Target, a DUF4102 domain-containing protein from Acinetobacter: MPKVIISLSDSKIKSVISTHKKSLDRNIKLSDGGSLYLLLDKKDGVYWRFDYVRPITKKRATIAIGVYPAYSLAKARSKRNEFREQLTQNLDPQF

Starting minibinder, 90 residues: DDILEKLLGKNFWVIVNPIDDYYELVVQADDSEDALYIIITKEEFDKLDDLIDEDDDFWIDFDKDKDELSDDEKEILEIVTKIVKEYLSQ

Here is the predicted structure of the unmutated complex.
């Protein structure tokens, strides 16, 4: 069975932001894969986040990357790739 | 062996999203780009959303958490496993 893989696009992001602004009654997390997601919060904030497991302590951690749209989808993907490269080398991106 | 663990490894995330005209379950492997994106019903979305708490996603580590899961976490896994099994059986 094929997966339905819906990676982000600026079109999808703008559409979901527009709908979210009408109520702002919950957080929305739009995944782009590889631990990268866009957080749409209840205060109309739109933030790129990277959630991962710290390599030594094995505890969850979150990196705040930047604010959409000033911090672009392409830049966020580049930052995710940088973080994932560090994680494959057992390096903590927040260290 | 759990079908989720076989497909996604020992660590993964569960996220549910309302998207304009549909509801989405995302089950994302922690250490890869592997993910399942499944369109779910409103009833499935509402149940999972109540269990996951809207400010957190559900994260699991089968090496640590399997024997110490809360009742809510067990219910999340049961629901997600059923959805994934039905999806794969199509």
């Amino acid at each position: 069975m094929p997966k339905v893989i819906i990676s982000l696009s600026d079109s999808k992001i703008k559409s979901v932001i527009s709908t979210h602004k009408k109520s702002l009654d919950r957080n929305i997390k739009l995944s782009d894969g590889g631990s990268l997601y866009l957080l749409l919060d209840k205060k109309d904030g739109v933030y790129w986040r990277f959630d991962y497991v710290r390599p030594i302590t094995k505890k969850r951690a979150t990196i705040a990357i930047g604010v959409y749209p000033a911090y672009s989808l392409a830049k966020a993907r580049s930052k995710r790739n940088e973080f994932r490269e560090q994680l494959t080398q057992n390096l903590d991106p927040q260290f | 062996d759990d079908i989720l663990e076989k497909l996604l490894g020992k660590n993964f995330w569960v996220i549910v999203n309302p998207i304009d005209d549909y509801y989405e379950l995302v089950v994302q492997a922690d250490d890869s780009e592997d993910a399942l994106y499944i369109i779910i019903t409103k009833e499935e979305f509402d149940k999972l959303d109540d269990l996951i708490d809207e400010d957190d996603d559900f994260w699991i580590d089968f090496d640590k958490d399997k024997d110490e899961l809360s009742d809510d976490e067990k219910e999340i896994l049961e629901i997600v496993t059923k959805i994934v099994k039905e999806y794969l059986s199509q």

The site spans the target's N-terminal segment, a helical face (K12, S15, V16, T19), the loop and strand from R26 to S35, and nearby K42, D51, V53, R60 and R84. All structures and binding outcomes here are computer predictions, not measurements. Below, target residues are marked as such and all others are the binder's. The template is the best design so far.

## Position 36

What does L36->A do?

Prediction: Predicted affinity is essentially unchanged. L36, in the third strand, only grazes target K3. The variant's placement is uncertain, so its contacts cannot be interpreted. The template stays.

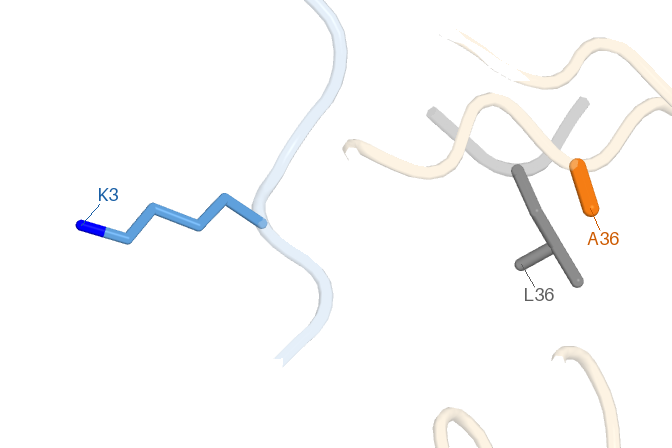
L36->A near target K3, with the old side chain gray, the new one orange and target residues blue. Each close-up shows one of several predicted models, with close polar atoms joined by dashes; the description keeps to bonds found in a majority of the models.

## Positions 22 and 87

How does Y22->Q + Y87->F fare?

Prediction: The pair is predicted to be neutral and is not kept. Strand residue Y22 brushes target K12, and helical Y87 brushes target P2 and V4. Neither replacement holds a contact, suggesting these tyrosines contribute little.

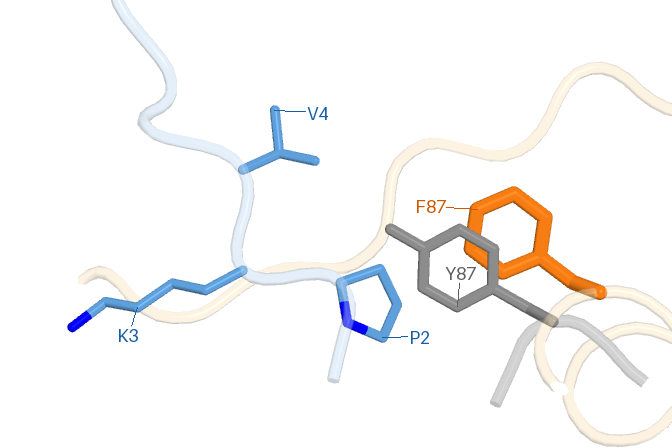
Y87->F beside target P2, K3 and V4.

## Positions 33 and 37

What follows from E33->D + Y37->Q?

Prediction: Predicted affinity rises, and this variant becomes the template. Loop residue E33 hardly reaches target R84, whereas the shorter aspartate forms a salt bridge with it. Strand position 37 shifts its packing from target I5 to I6, and L7 meets target M1. Either substitution could be responsible.

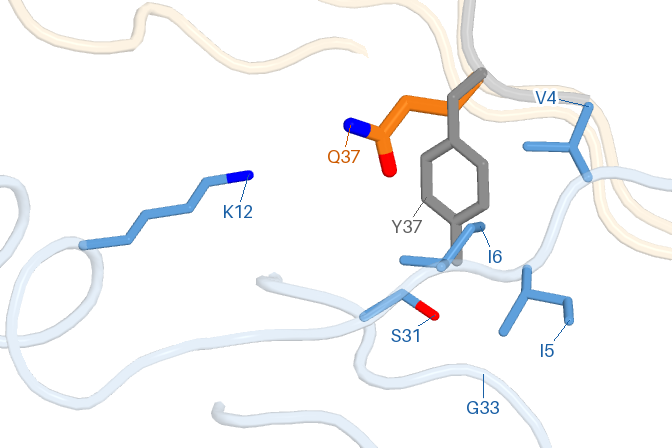
Y37->Q with target V4, I5, I6, K12, S31 and G33.

## Positions 16, 35 and 54

Does V16->F + A35->G + E54->Q change anything?

Prediction: The variant comes out level in the prediction, so the template stands. F16 keeps the strand's backbone hydrogen bond to target R26 and adds packing there. G35 exchanges packing on target I6 for a backbone bond with target V4. Uncharged Q54 rests against target K42 but loses the salt bridge. These changes may offset one another.

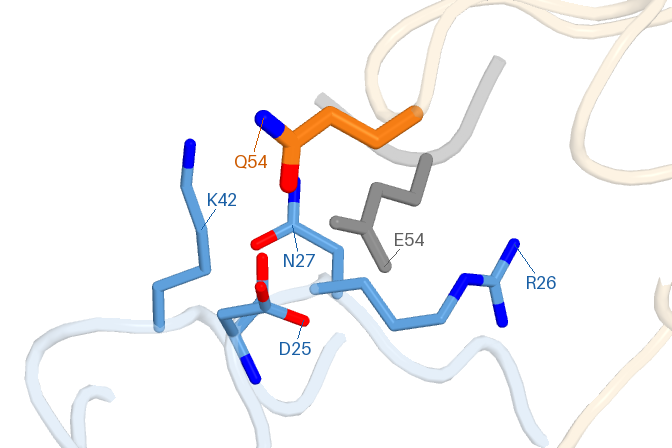
E54->Q among target D25, R26, N27 and K42.

## Positions 16 and 58

What about V16->G + F58->Y?

Prediction: A large predicted loss rules it out. V16 makes a backbone bond to target R26, while F58 has no lasting target contact. The variant has no reliable binding pose. Glycine may loosen the first strand, though the tyrosine could also be responsible.

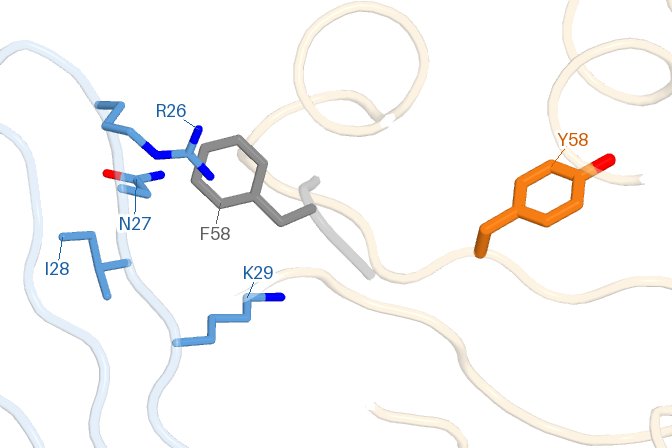
F58->Y laid onto the earlier design's pose, near target R26, N27, I28 and K29.

## Positions 38, 39 and 87

What is the effect of I38->V + I39->E + Y87->R?

Prediction: The trio is predicted to stabilize the complex and is carried forward. Strand positions 38 and 39 make no consistent target contact before or after, and R87 loses the tyrosine's faint touch on target V4. The contacts do not explain the gain.

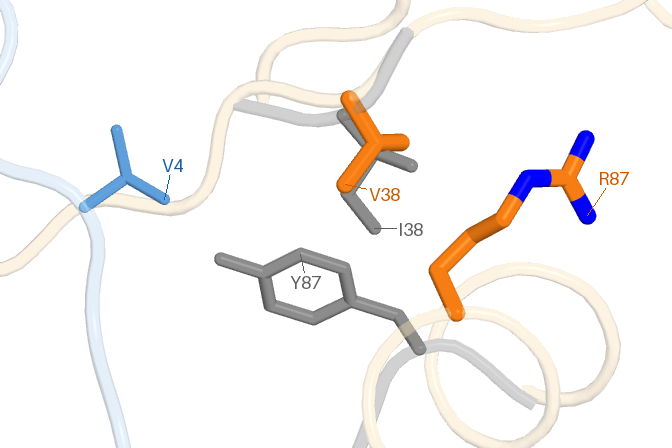
Y87->R and I38->V with target V4.

## Positions 32, 53 and 57

How does S32->G + D53->G + D57->K compare?

Prediction: It comes out ahead in the prediction and becomes the template. Loop residue D57 pairs with target K29 but lies near the like-charged target D51. Lysine reverses this, bridging to target D51 and packing along target K29 despite their shared charge. G32 gains a backbone bond to target R84, while position 53 stays off the interface. The charge reversal plausibly helps but is not isolated.

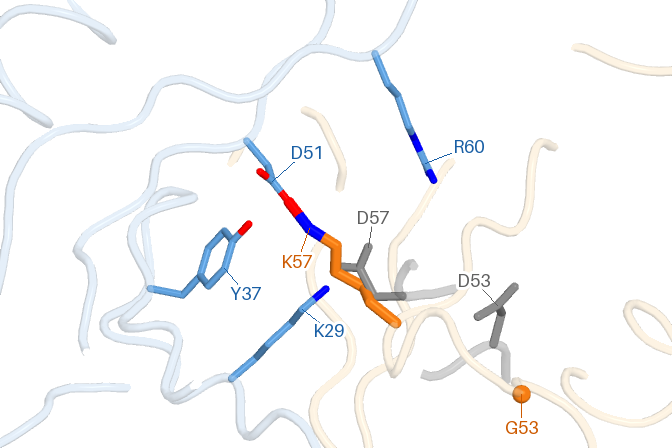
D57->K and D53->G with target K29, Y37, D51 and R60.

## Positions 35 and 54

What happens with A35->T + E54->D?

Prediction: Predicted affinity falls sharply, and both are dropped. T35 packs on target I6 as alanine does, and D54 even gains a salt bridge with target K42. However, Q37 loses its backbone pairing with target K3, and D56 loses hold of target N27. Those disruptions may outweigh the new bridge.

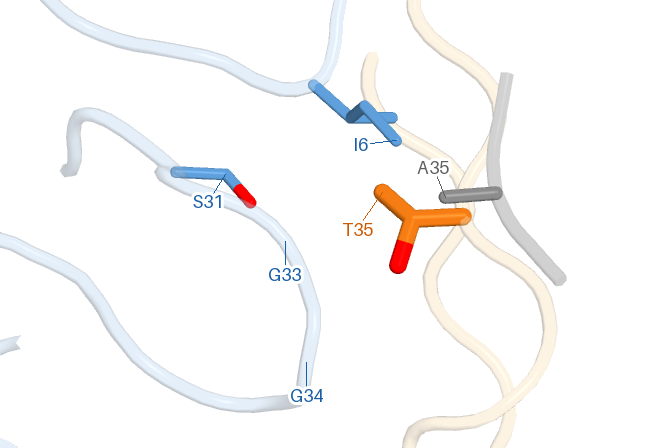
A35->T beside target I6, S31, G33 and G34.

## Positions 18 and 19

What does P18->K + I19->L bring?

Prediction: The pair is predicted to be deleterious and is discarded. At the end of the first strand, P18 packs on target R26 and I28, which lysine only skims. Leucine keeps isoleucine's contact with target V16 but swaps target K12 for I28. Neighbouring hydrogen bonds also disappear, suggesting a poorer local fit.

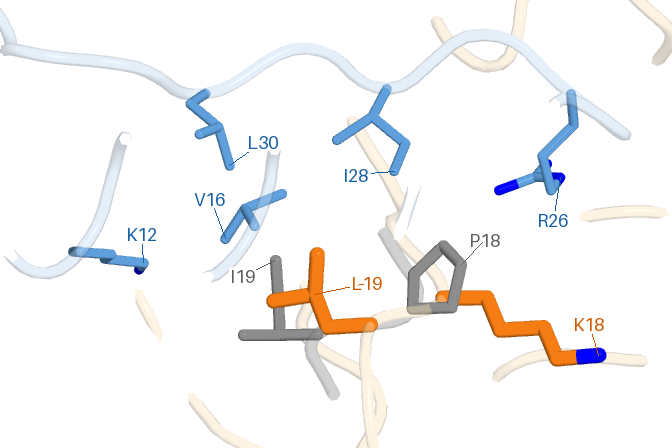
I19->L and P18->K with target K12, V16, R26, I28 and L30.

## Positions 28 and 59

How does Q28->E + W59->F perform?

Prediction: This is a predicted gain, and both join the template. Strand residue Q28 sits loosely by the target's S31–S35 turn. Glutamate hydrogen-bonds to target S31 and the S35 backbone and packs on target G33. F59 rests on target R60 as tryptophan does. A carboxylate suits hydroxyl and backbone donors, making E28 the likelier contributor.

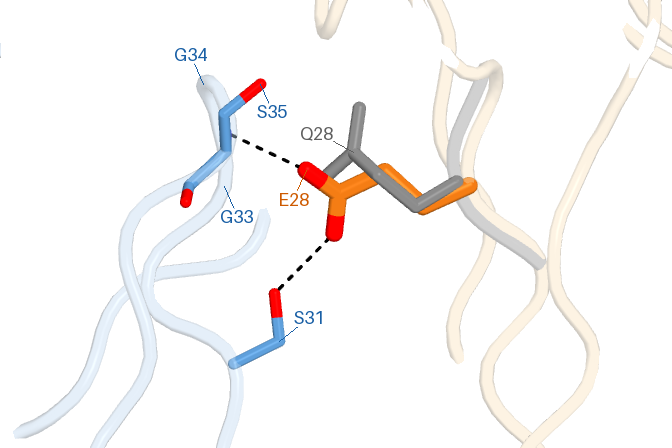
Q28->E at target S31, G33, G34 and S35.

## Positions 19, 36 and 87

What results from I19->L + L36->I + R87->Y?

Prediction: The variant comes out behind in the prediction and is set aside. L19 again loses target K12, I36 gives up packing on target P2, and position 87 touches that proline either way. Salt bridges from D30 and D61 to target R60 also go. Leucine at 19 is a recurring suspect, though never tested alone.

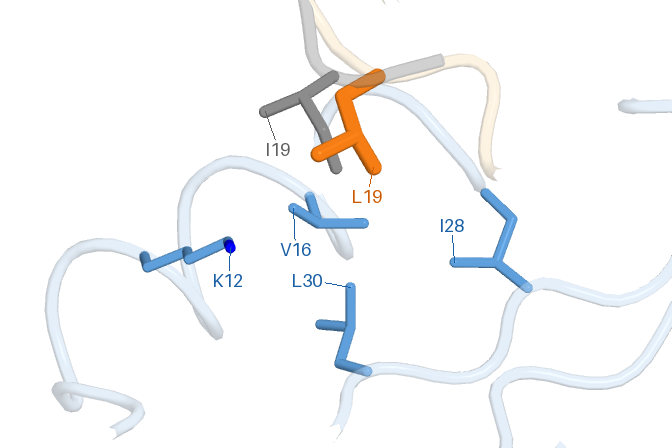
I19->L with target K12, V16, I28 and L30.

## Positions 28, 33 and 56

What does E28->F + D33->L + D56->T do?

Prediction: It is predicted to destabilize the complex severely, so the template holds. The three carboxylates it removes engage the target's S31 turn, R84 and N27, respectively. No dependable pose emerges, plausibly because phenylalanine and leucine cannot replace those polar bonds.

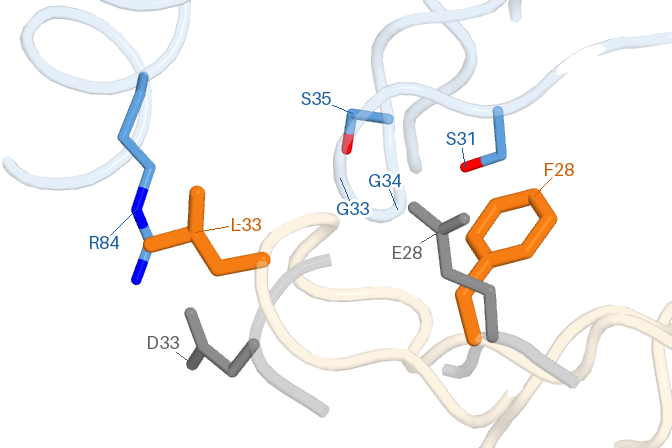
E28->F and D33->L with target S31, G33, G34, S35 and R84.

## Position 56

What comes of D56->A?

Prediction: The substitution is predicted to be beneficial and is adopted. This loop position trades a hydrogen bond to target N27 for packing against it. E54 gains a backbone bond to target N27, F45 meets target R26 and W13 meets target R60, although D30 and D61 lose their bridges to target R60. A small, uncharged side chain may let this acidic loop settle better.

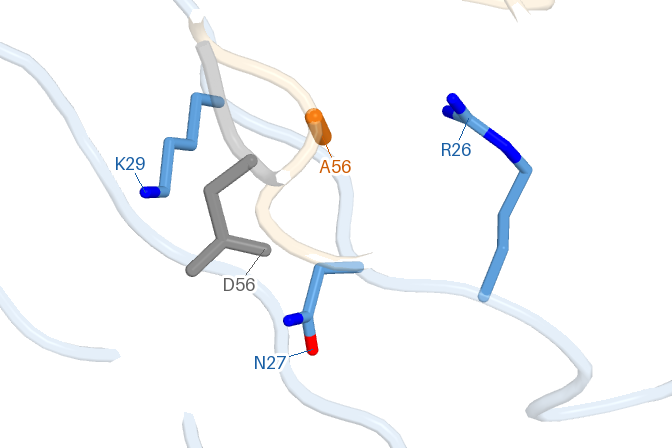
D56->A beside target R26, N27 and K29.

## Positions 54, 59 and 88

How does E54->Q + F59->H + L88->M fare?

Prediction: Predicted affinity falls, and none is kept. Q54 retains the backbone bond to target N27 but loses the bridge to target K42. H59 adds a hydrogen bond to target R60, and M88 packs on target P2 like leucine. The lost charge may matter, but an earlier E54->Q combination was neutral, so the cause is unresolved.

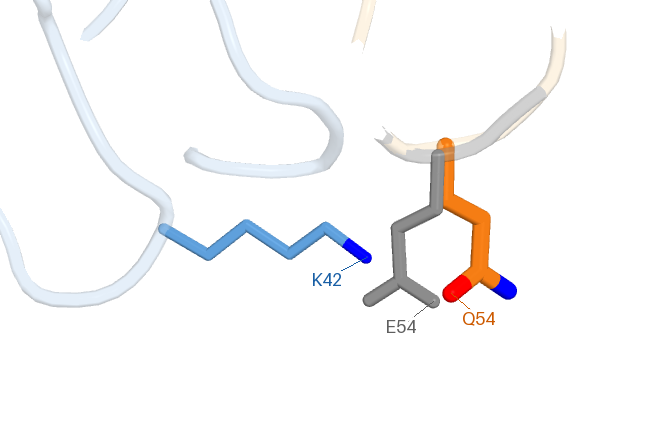
E54->Q near target K42.

## Positions 18 and 35

What is the effect of P18->K + A35->T?

Prediction: Predicted affinity holds steady, and so does the template. K18 loosens proline's packing on target R26 and I28, while T35 maintains contact with target I6. Their tolerance here points toward I19->L and E54->D in the earlier losses, although the template has since changed.

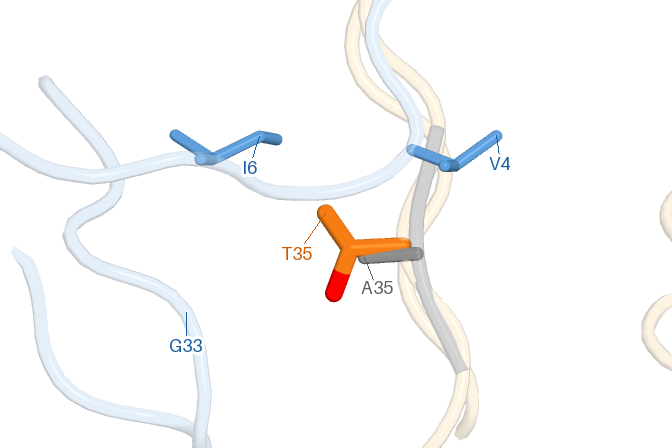
A35->T with target V4, I6 and G33.

## Position 22

Does Y22->F make a difference?

Prediction: It is predicted to be neutral and is not adopted. Removing the hydroxyl ends a marginal contact with target K12, which appears dispensable.

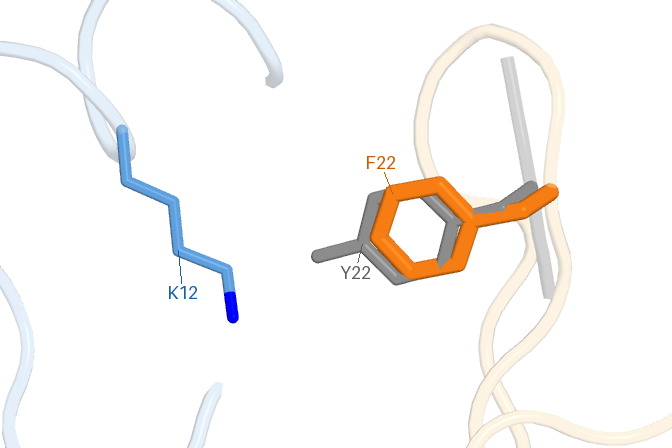
Y22->F near target K12.

## Position 33

What happens with D33->P?

Prediction: This is a predicted loss, so aspartate stays. Proline cannot form the salt bridge with target R84, and E28 loses contacts with target G33 and G34. Both the missing charge and a constrained loop could contribute.

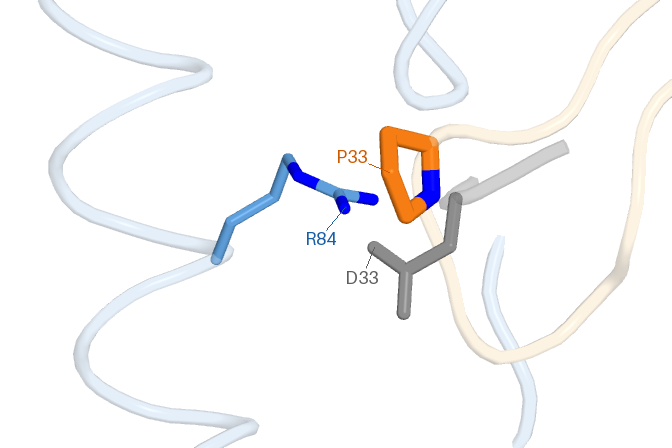
D33->P beside target R84.

## Positions 19, 20 and 22

How does I19->M + D20->Y + Y22->K compare?

Prediction: It comes out behind in the prediction, leaving the template in place. M19 keeps target K12 and reaches target L30 and H20 but leaves target V16. Y20 replaces a hydrogen bond to target T19 with packing along that helix, and K22 makes no stable contact. P18 also slips off target R26, so the added packing may come with a displaced strand.

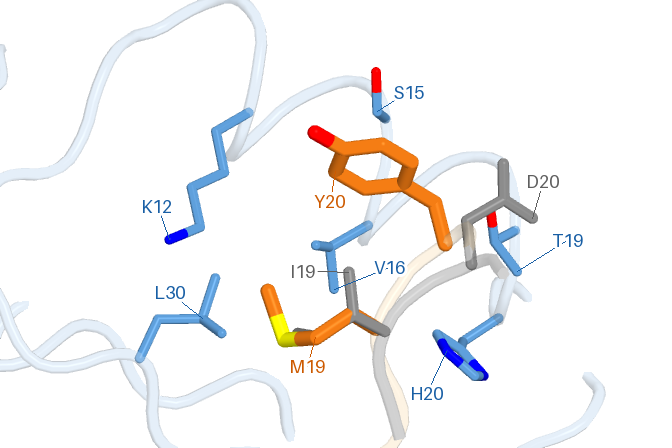
I19->M and D20->Y with target K12, S15, V16, T19, H20 and L30.

## The best design

The best design is the D56->A variant, which also carries Q28->E, S32->G, E33->D, Y37->Q, I38->V, I39->E, D53->G, D57->K, W59->F and Y87->R. Its predicted affinity is far above that of the start, and its interface is modelled with confidence.

Final sequence: DDILEKLLGKNFWVIVNPIDDYYELVVEADDGDDALQVEITKEEFDKLDDLIGEDAKFFIDFDKDKDELSDDEKEILEIVTKIVKERLSQ

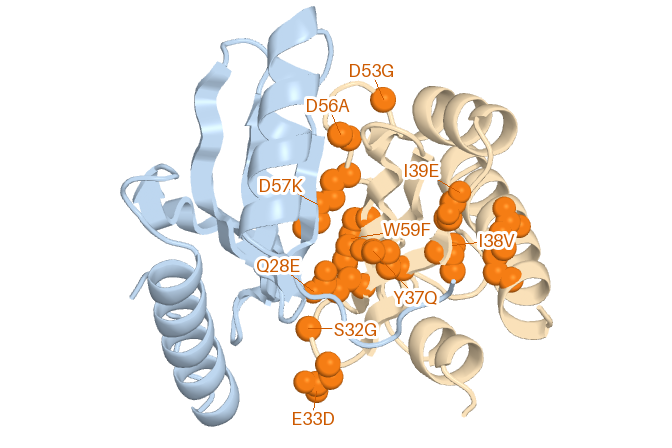
The final complex, with the target pale blue, the binder pale orange and side chains differing from the start as orange spheres.

## What this target wants

The predictions favor well-placed charges: aspartate at 33 against target R84, glutamate at 28 in the target's S31–S35 turn, and lysine at 57 facing target D51. Only the first is supported by a single substitution. Acidic E24, D49, E54 and D55 complement target K12, R26, K42 and K29, respectively.

They also favor small, nonpolar alanine at 56 against target N27 and isoleucine at 19 against target K12 and V16. Aromatic W13 and F59 cover target R60, while Q37 pairs with the target's N-terminal backbone and packs on target I6. Position 22 appears tolerant.

The modelled losses argue against proline at 33 and, less directly, against hydrophobic replacements at 28 and 33, glycine at 16, leucine or methionine at 19, and aspartate at 54. An added contact is no guarantee of a predicted gain, especially when neighbouring backbone bonds are lost.